User: A tryptophan on one helix stands out at this site on an ABM domain-containing protein from an unclassified Bradyrhizobium. How does an antibody Fv meet it?

Target: MFALFVELNTKPDTHQRVDDLLRAMVATADAEPGVVVYAVNRPAERPDTFLLYELYRTRGDWEAHLQLPVIADALAQFETLLASPPNVTFCESAYLTAIR

Starting Fv: VH: EVQLVESGAEVKKPGASVKVSCKASGYDFTDGNIHWVRQAPGQRLEWMGWINPDSGVTKYSQKFQDRVTITRDTSASTAYMELSSLRSEDTAIYYCARADYSDSDSYGYSFYDILPYWGQGTLVTVSS VL: QSALTQPASVSGSPGQSITISCTGTSSHFGYYLSVSWFQQHPGKAPKLMLYDDSKRASGVSSRFSGSKSGNTASLTISGLQAEDEADYYCSSLTIQLNLVFGGGTKLTVL

This is the structural model for those sequences.
Amino acid sequence: MFALFVELNTKPDTHQRVDDLLRAMVATADAEPGVVVYAVNRPAERPDTFLLYELYRTRGDWEAHLQLPVIADALAQFETLLASPPNVTFCESAYLTAIR
Amino acid sequence: EVQLVESGAEVKKPGASVKVSCKASGYDFTDGNIHWVRQAPGQRLEWMGWINPDSGVTKYSQKFQDRVTITRDTSASTAYMELSSLRSEDTAIYYCARADYSDSDSYGYSFYDILPYWGQGTLVTVSS
Amino acid sequence: QSALTQPASVSGSPGQSITISCTGTSSHFGYYLSVSWFQQHPGKAPKLMLYDDSKRASGVSSRFSGSKSGNTASLTISGLQAEDEADYYCSSLTIQLNLVFGGGTKLTVL
Repeated sequence: MFALFVELNTKPDTHQRVDDLLRAMVATADAEPGVVVYAVNRPAERPDTFLLYELYRTRGDWEAHLQLPVIADALAQFETLLASPPNVTFCESAYLTAIR
Repeated sequence: EVQLVESGAEVKKPGASVKVSCKASGYDFTDGNIHWVRQAPGQRLEWMGWINPDSGVTKYSQKFQDRVTITRDTSASTAYMELSSLRSEDTAIYYCARADYSDSDSYGYSFYDILPYWGQGTLVTVSS
Repeated sequence: QSALTQPASVSGSPGQSITISCTGTSSHFGYYLSVSWFQQHPGKAPKLMLYDDSKRASGVSSRFSGSKSGNTASLTISGLQAEDEADYYCSSLTIQLNLVFGGGTKLTVL
């Protein structure tokens, strides 16, 4: 499987706008058969940060995800809403619990 | 020995279409996206799009998306780029390039397509 | 507008070091995710020299080095040689996986 960890750092006054975009992205991802996990987390002591875990069946499913209009629109808005580019770590998924 | 061999030069009239092929050898064709990049005489490199040969997923440059179609035939280890409604300004060399995902030594995939392998280029001339 | 800006030309003498810049605009979100550099001699396909900002491609001389600071990436060629005379392009992928090339820089060795 194809996995990413993503750190998003918002500007001081854009946290809520990024949160709203992420909610729409999660809703979109929930309908994609190639998405296994799409989790958005808020670190307890980092109020301007989101930590994402994304797990896809294949790299091609991730590439297809990025083409969806809701996803493409959100990524375009991140250019003005984030303090810095997303920090992305690619992973080969080694072990995980059973998928329901 | 990764090799990308493109089809021969083409001469076309305005309004026609051209289909350039890119035959891959020396690796698993489904491994690594194929990009198409053109260069008009004396001009900059211009990205047209890519295809994932495994999934068939494509991405097109916004400039070309209405006129370009990128396809592949996995049984022939060949990618294709078709440009329609040709104009004189489409006169260029058309390259295919294979992506590799060599990032850090230990852990495999990178986030970005890195283009170490290029075809020899196909000259397409559009003359009125 | 998403673009990577390079100087149109640079020149240097044999043995000198030269630096070619590649600057992203504020509208080019992906220009710092991974920068590649290509060398192109007349009539030849581009050759990958550097990737991931500073990593050398296989077979590339250690005279070629790269760095990135802020919104500017740099290619440095030390010990300039006649065969280094070529066009040089930077590139990056955007977060939406568009590939973007700089306008290119002609290096002349005098």

Expert: That is target W62, touched by heavy-chain F111 and light-chain L97. The heavy chain also hydrogen-bonds to target R59, E63 and Q67, while the light chain reaches L75, E79 and P85. Numbering is sequential along each chain. All structures and binding effects here are computed, not measured.

User: Heavy-chain F111, in CDR-H3, rests on target W62 and F90. Is F111G worth keeping?

Expert: Yes, predicted binding improves, making this the best design so far. Glycine has no steady contact, but the binder repositions: heavy-chain Y109 reaches target W62, N52 packs against E63 and V57 against G60, while D113 loses its salt bridge to R59. A smaller, more flexible residue may let the loop settle better.

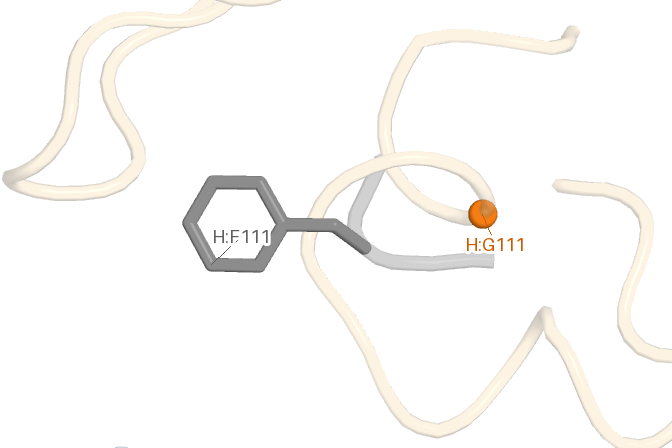
Heavy-chain F111G, old binder overlaid on the new pose, with old side chains gray, new ones orange and target residues, when close enough, blue. Here and below, any dashes link polar atoms that lie close in one sampled model; the text follows the consensus of the predictions, so the two can differ.

User: Heavy-chain Y107 grazes target F90, and light-chain L97, in CDR-L3, sits against W62 and L66. Is the heavy-chain Y107V/light-chain L97V mutant stronger or weaker?

Expert: Much weaker, in the prediction, with no reliable pose. Valine may be too short to reach target W62 and L66, but the two changes cannot be separated.

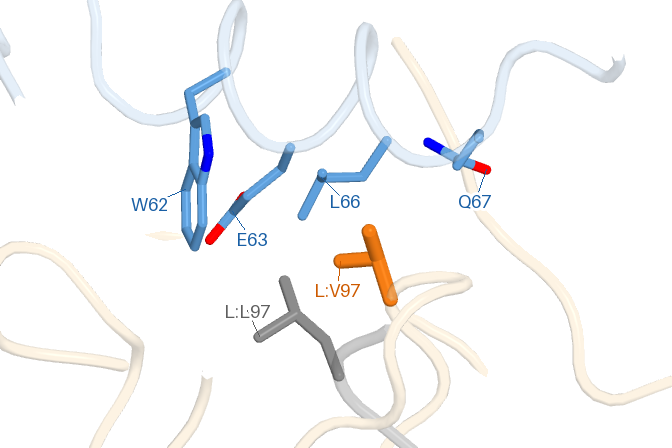
Light-chain L97V with target W62, E63, L66 and Q67.

User: Does light-chain L97E, replacing that same leucine against target W62 and L66, improve affinity?

Expert: No, predicted affinity drops sharply, and the binder cannot be placed with confidence. A carboxylate probably suits this greasy patch poorly, especially with target E63 nearby.

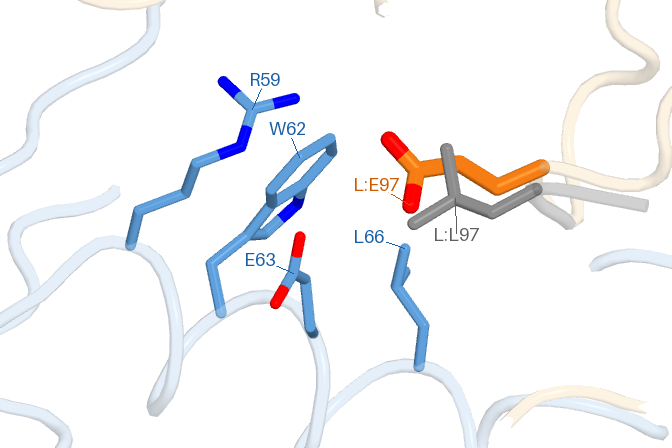
Light-chain L97E with target R59, W62, E63 and L66.

User: Heavy-chain T58, in CDR-H2, makes a backbone hydrogen bond to target Q67. Is T58I predicted to strengthen or weaken binding?

Expert: Neither; predicted binding stays about the same, so it is not adopted. The bond persists, presumably because it needs no particular side chain, and light-chain S27 gains a backbone bond to target E79.

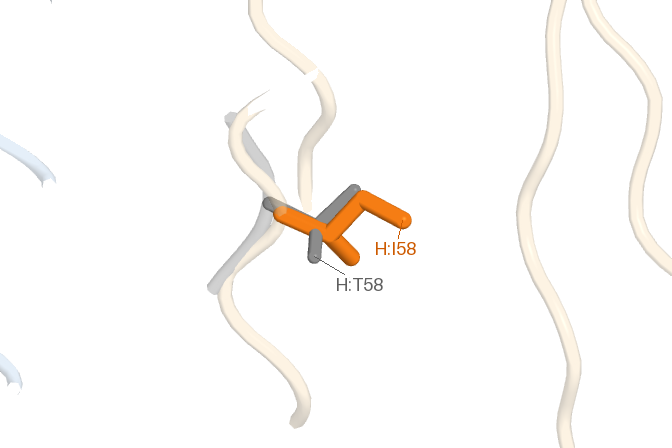
Heavy-chain T58I, with no target residue near enough to draw.

User: Heavy-chain Y109 lies against target W62, V88 and F90. Would Y109W be a step backward?

Expert: More like standing still, by the prediction, so tyrosine stays. Tryptophan touches the same residues, suggesting that either aromatic ring can cover this hydrophobic surface.

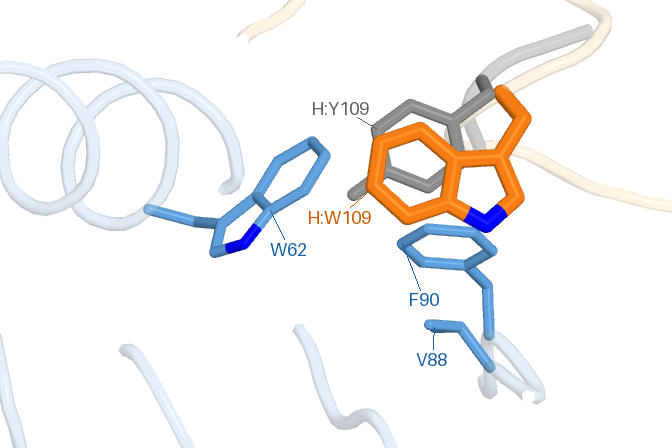
Heavy-chain Y109W with target W62, V88 and F90.

User: Heavy-chain S106, in CDR-H3, has no steady target contact. Is S106D worth adopting?

Expert: No, predicted binding declines steeply, leaving no dependable pose. The contacts do not explain this; the added charge might disturb the loop's shape.

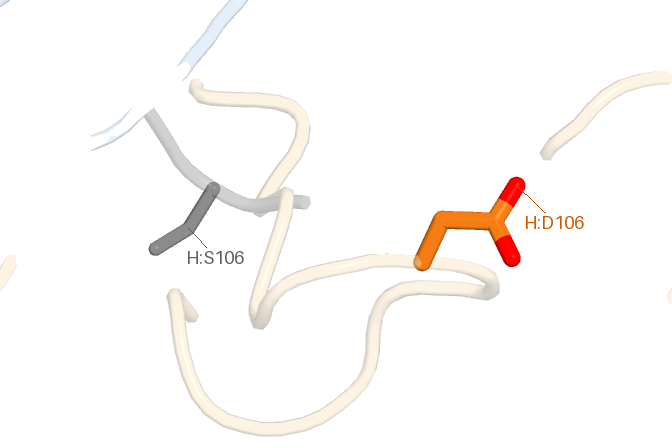
Heavy-chain S106D overlaid on the earlier pose, with no target residue close by.

User: Heavy-chain K59, in CDR-H2, leans on target Q67. Is K59H stronger or weaker than the best design so far?

Expert: It is predicted to be far weaker, and its placement is uncertain. Histidine is shorter, stiffer and mostly uncharged, so lysine's reach or charge may matter.

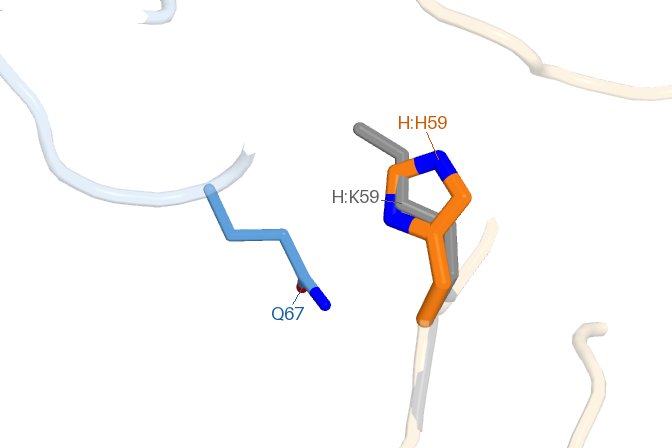
Heavy-chain K59H overlaid on the earlier pose, with target Q67.

User: Back at heavy-chain T58, with its backbone bond to target Q67, does T58Y improve affinity?

Expert: No, predicted affinity is steady, and threonine stays. The bond survives again, consistent with a side chain that contributes little to the interface.

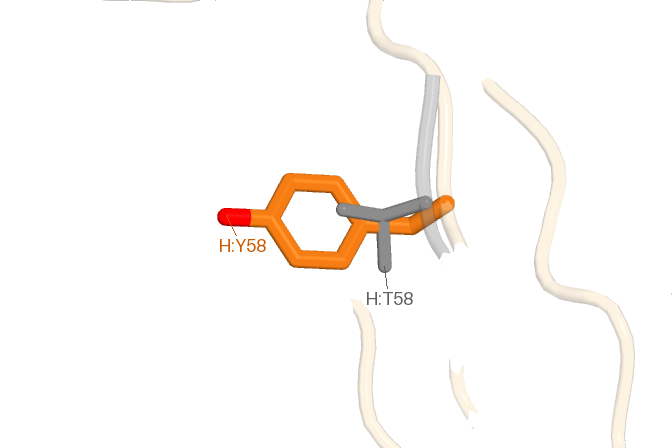
Heavy-chain T58Y, with no target residue near enough to draw.

User: Heavy-chain Y107 brushes target F90, while heavy-chain Y112 hydrogen-bonds to R59 and E63 and packs against W62 and E63. Does Y107G/Y112S strengthen or weaken binding?

Expert: It is predicted to weaken it greatly, and no trustworthy pose emerges. Serine probably cannot span the contacts of heavy-chain Y112, though the glycine could also be responsible.

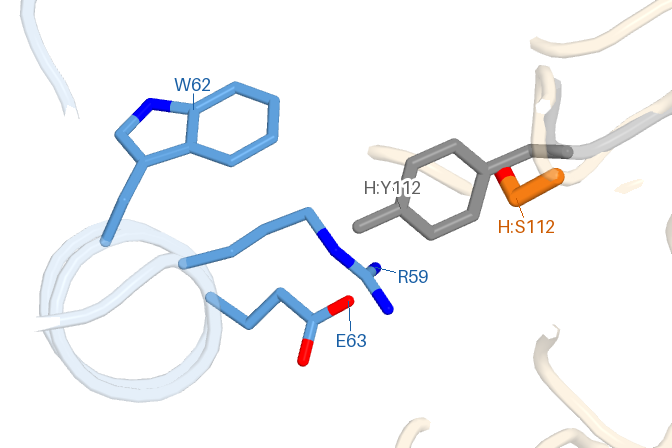
Heavy-chain Y112S overlaid on the earlier pose, with target R59, W62 and E63.

User: Would heavy-chain K59Y, replacing the lysine against target Q67, be a step backward?

Expert: Yes, modelled binding worsens severely, with no settled pose. Both rings fare badly here, which suggests a need for a slender, flexible or positive side chain.

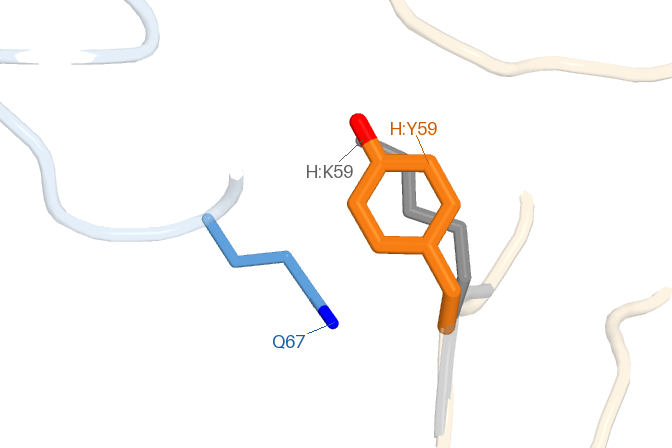
Heavy-chain K59Y overlaid on the earlier pose, with target Q67.

User: Is light-chain L97W worth keeping where leucine meets target W62 and L66?

Expert: No, predicted binding declines heavily, and the pose is unreliable. Being hydrophobic seems insufficient; the indole is probably too bulky.

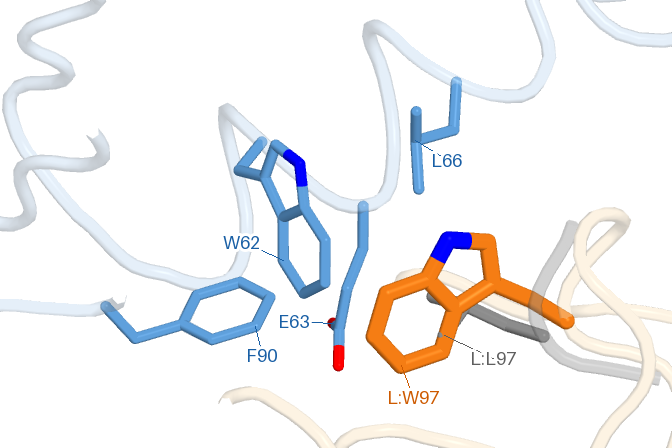
Light-chain L97W overlaid on the earlier pose, with target W62, E63, L66 and F90.

User: Light-chain Y32, in CDR-L1, makes no lasting target contact. Is Y32Q stronger or weaker?

Expert: Stronger, as predicted, and it becomes the best design so far. Glutamine makes no steady contact either, but the heavy-chain contacts change. Its G111 backbone bonds to target R59, D113 regains the salt bridge to R59, and Y112 packs against F90. Meanwhile heavy-chain N52, V57 and Y109 lose their packing on target E63, G60 and W62, respectively. The effect looks indirect, perhaps through room made for CDR-H3.

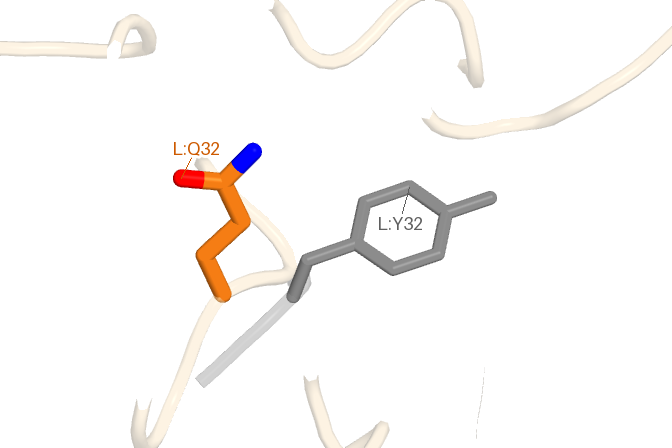
Light-chain Y32Q, with no target residue near enough to draw.

User: Heavy-chain Y112 now rests on target F90, and light-chain Y31 has no steady contact. Does heavy-chain Y112F/light-chain Y31L improve affinity?

Expert: No, predicted affinity drops. The pose shifts, putting heavy-chain F112 against target R59 and E63, and Y109 against W62, V88 and F90. Heavy-chain G111 and D113 both release target R59, which may be the cost, though neither change can be singled out.

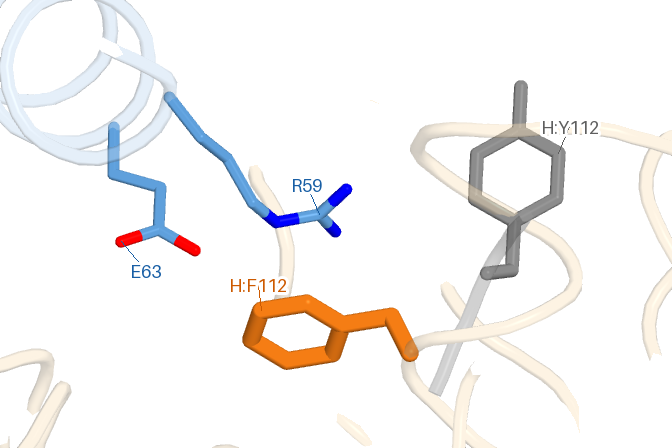
Heavy-chain Y112F with target R59 and E63, the old binder overlaid on the new pose.

User: Heavy-chain D103 skims target F90, while light-chain F29, in CDR-L1, covers F78, E79, L82, S84, P85 and P86. Does heavy-chain D103Q/light-chain F29I strengthen or weaken binding?

Expert: It is predicted to weaken it. Neither new residue holds a steady contact, and the binder moves. Heavy-chain Y109 returns to target W62, but G111 and D113 let go of R59, and Y112 leaves F90. Losing the broad phenyl ring is a plausible cause, although it is not tested alone.

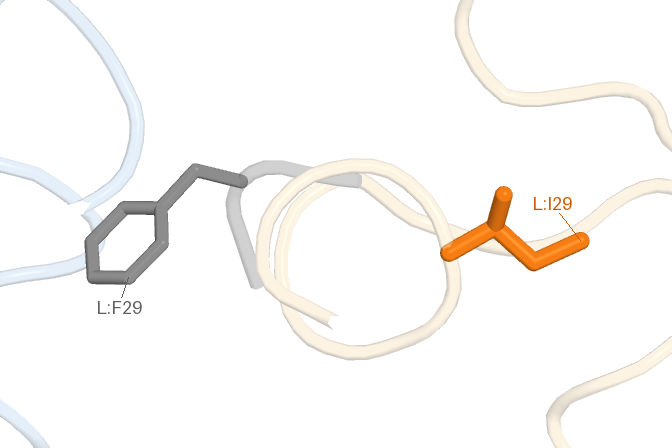
Light-chain F29I, the old binder overlaid on the new pose, with no target residue close by.

User: Heavy-chain T58 still has its backbone bond to target Q67, and light-chain S34, in CDR-L1, has no steady contact. Would heavy-chain T58I/light-chain S34L be a step backward?

Expert: No, a predicted step forward, and both changes enter the best design so far. The backbone bond remains and leucine makes no steady target contact, so the contacts offer no explanation. The earlier neutral result for heavy-chain T58I hints that the leucine matters, but that comparison lacks light-chain Y32Q.

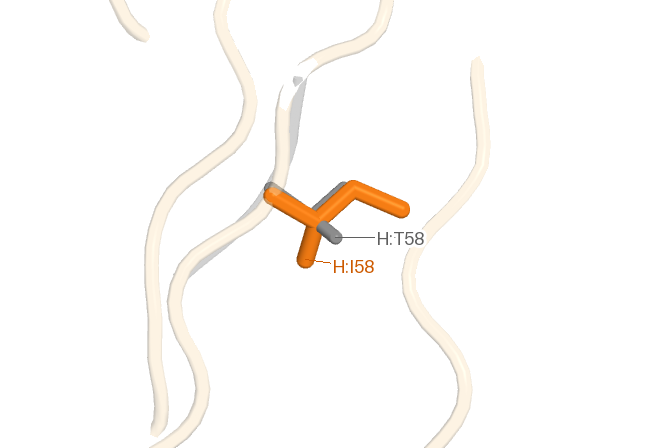
Heavy-chain T58I, with no target residue near enough to draw.

User: Heavy-chain Y109 packs against target F90 and C91, and heavy-chain D113 forms a salt bridge with R59 while sitting near the like-charged E63. Is Y109R/D113G worth keeping?

Expert: No, predicted binding declines drastically. Arginine only grazes target W62 and F90, and glycine has no steady contact. In the shifted pose, heavy-chain Y107 reaches target F2 and C91, and Y112 moves from F90 to W62, but Y101 and G111 lose R59. Giving up both a ring and a salt bridge probably outweighs any relief of charge repulsion, though their shares are unknown.

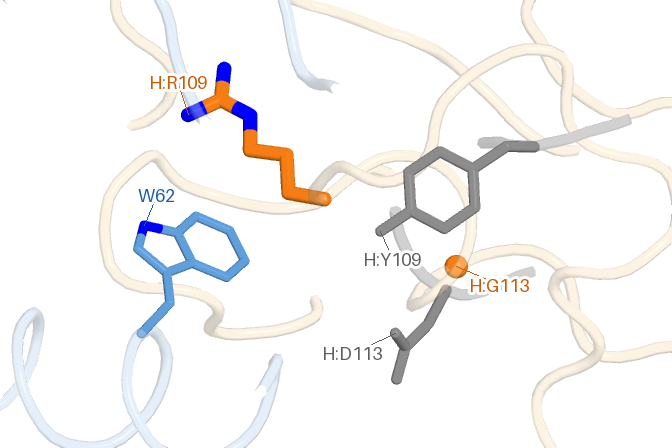
Heavy-chain Y109R/D113G with target W62, the old binder overlaid on the new pose.

User: Light-chain L97 still touches target W62 and L66. Is L97I stronger or weaker?

Expert: Weaker, by the prediction. Isoleucine reaches both residues, but branches nearer the backbone and may fit less snugly. Together with the other substitutions here, this suggests that leucine's shape matters as well as its hydrophobicity.

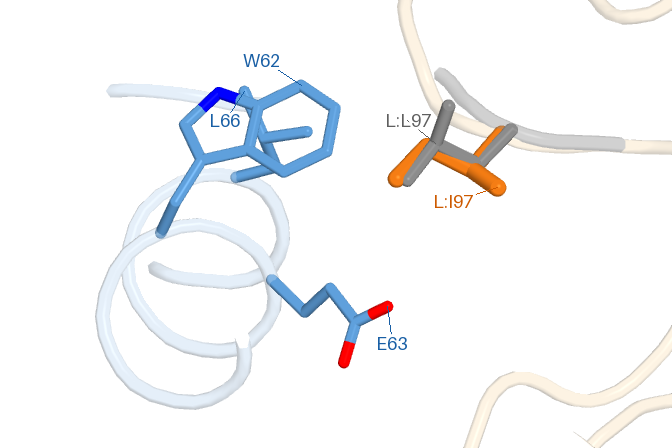
Light-chain L97I with target W62, E63 and L66.

User: Does heavy-chain Y112F alone, altering the ring against target F90, improve affinity?

Expert: No, predicted affinity drops a long way. The pose shifts and the ring again lands on target R59 and E63. Heavy-chain G111 and D113 lose their bonds to R59, and heavy-chain I58 loses its bond to target Q67, although K59 gains one. Only a hydroxyl is removed, so it may help position the loop, even though it shows no hydrogen bond to the target in the best design so far.

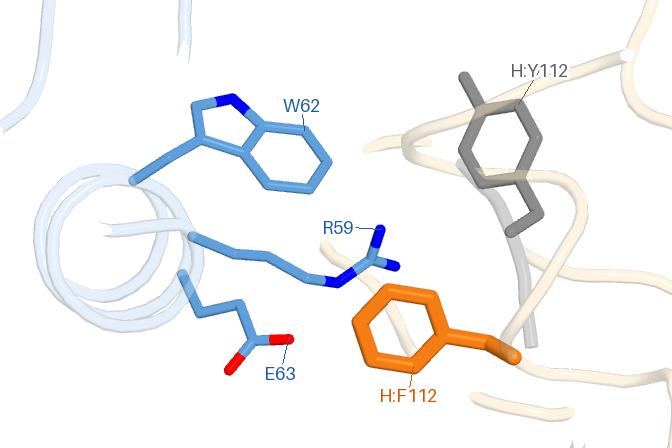
Heavy-chain Y112F with target R59, W62 and E63, the old binder overlaid on the new pose.

User: Which design is best overall?

Expert: The one carrying heavy-chain T58I/F111G and light-chain Y32Q/S34L. It is predicted to bind far better than the starting Fv, with a confidently modelled interface.

Final Fv: VH: EVQLVESGAEVKKPGASVKVSCKASGYDFTDGNIHWVRQAPGQRLEWMGWINPDSGVIKYSQKFQDRVTITRDTSASTAYMELSSLRSEDTAIYYCARADYSDSDSYGYSGYDILPYWGQGTLVTVSS VL: QSALTQPASVSGSPGQSITISCTGTSSHFGYQLLVSWFQQHPGKAPKLMLYDDSKRASGVSSRFSGSKSGNTASLTISGLQAEDEADYYCSSLTIQLNLVFGGGTKLTVL

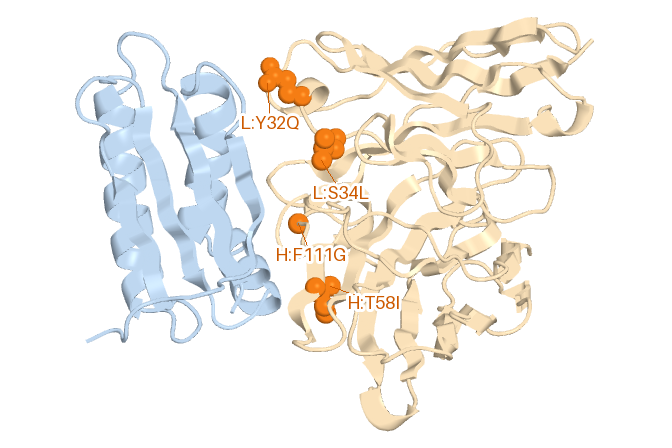
The final complex, with the target pale blue, the binder pale orange and side chains that differ from the start as orange spheres.

User: What does this target want from a binder?

Expert: The predictions favor hydrophobic cover with polar partners beside it. Target W62 and L66 suit leucine at light-chain 97. Target F90 takes aromatic rings: tyrosine at heavy-chain 112, and tyrosine or, in an earlier pose, tryptophan at heavy-chain 109. Light-chain F29 spreads over target F78, E79, P85 and P86, while light-chain I95 and Q96 cover L75.

Target R59 is held by heavy-chain Y101, the D113 carboxylate and the G111 backbone. Target E63 takes hydrogen bonds from heavy-chain N33 and N52, with W50 and V57 alongside. Target Q67 meets heavy-chain K59 and the backbone of position 58, whose side chain can vary.

The predictions disfavor charge, bulk or altered branching at light-chain 97, and, in the heavy chain, rings at 59, aspartate at 106 and loss of the Y112 hydroxyl. They favor glycine at heavy-chain 111 and glutamine at light-chain 32, with leucine at light-chain 34 alongside heavy-chain I58. None of these side chains steadily touches the target, so their benefit probably lies in how the loops are presented.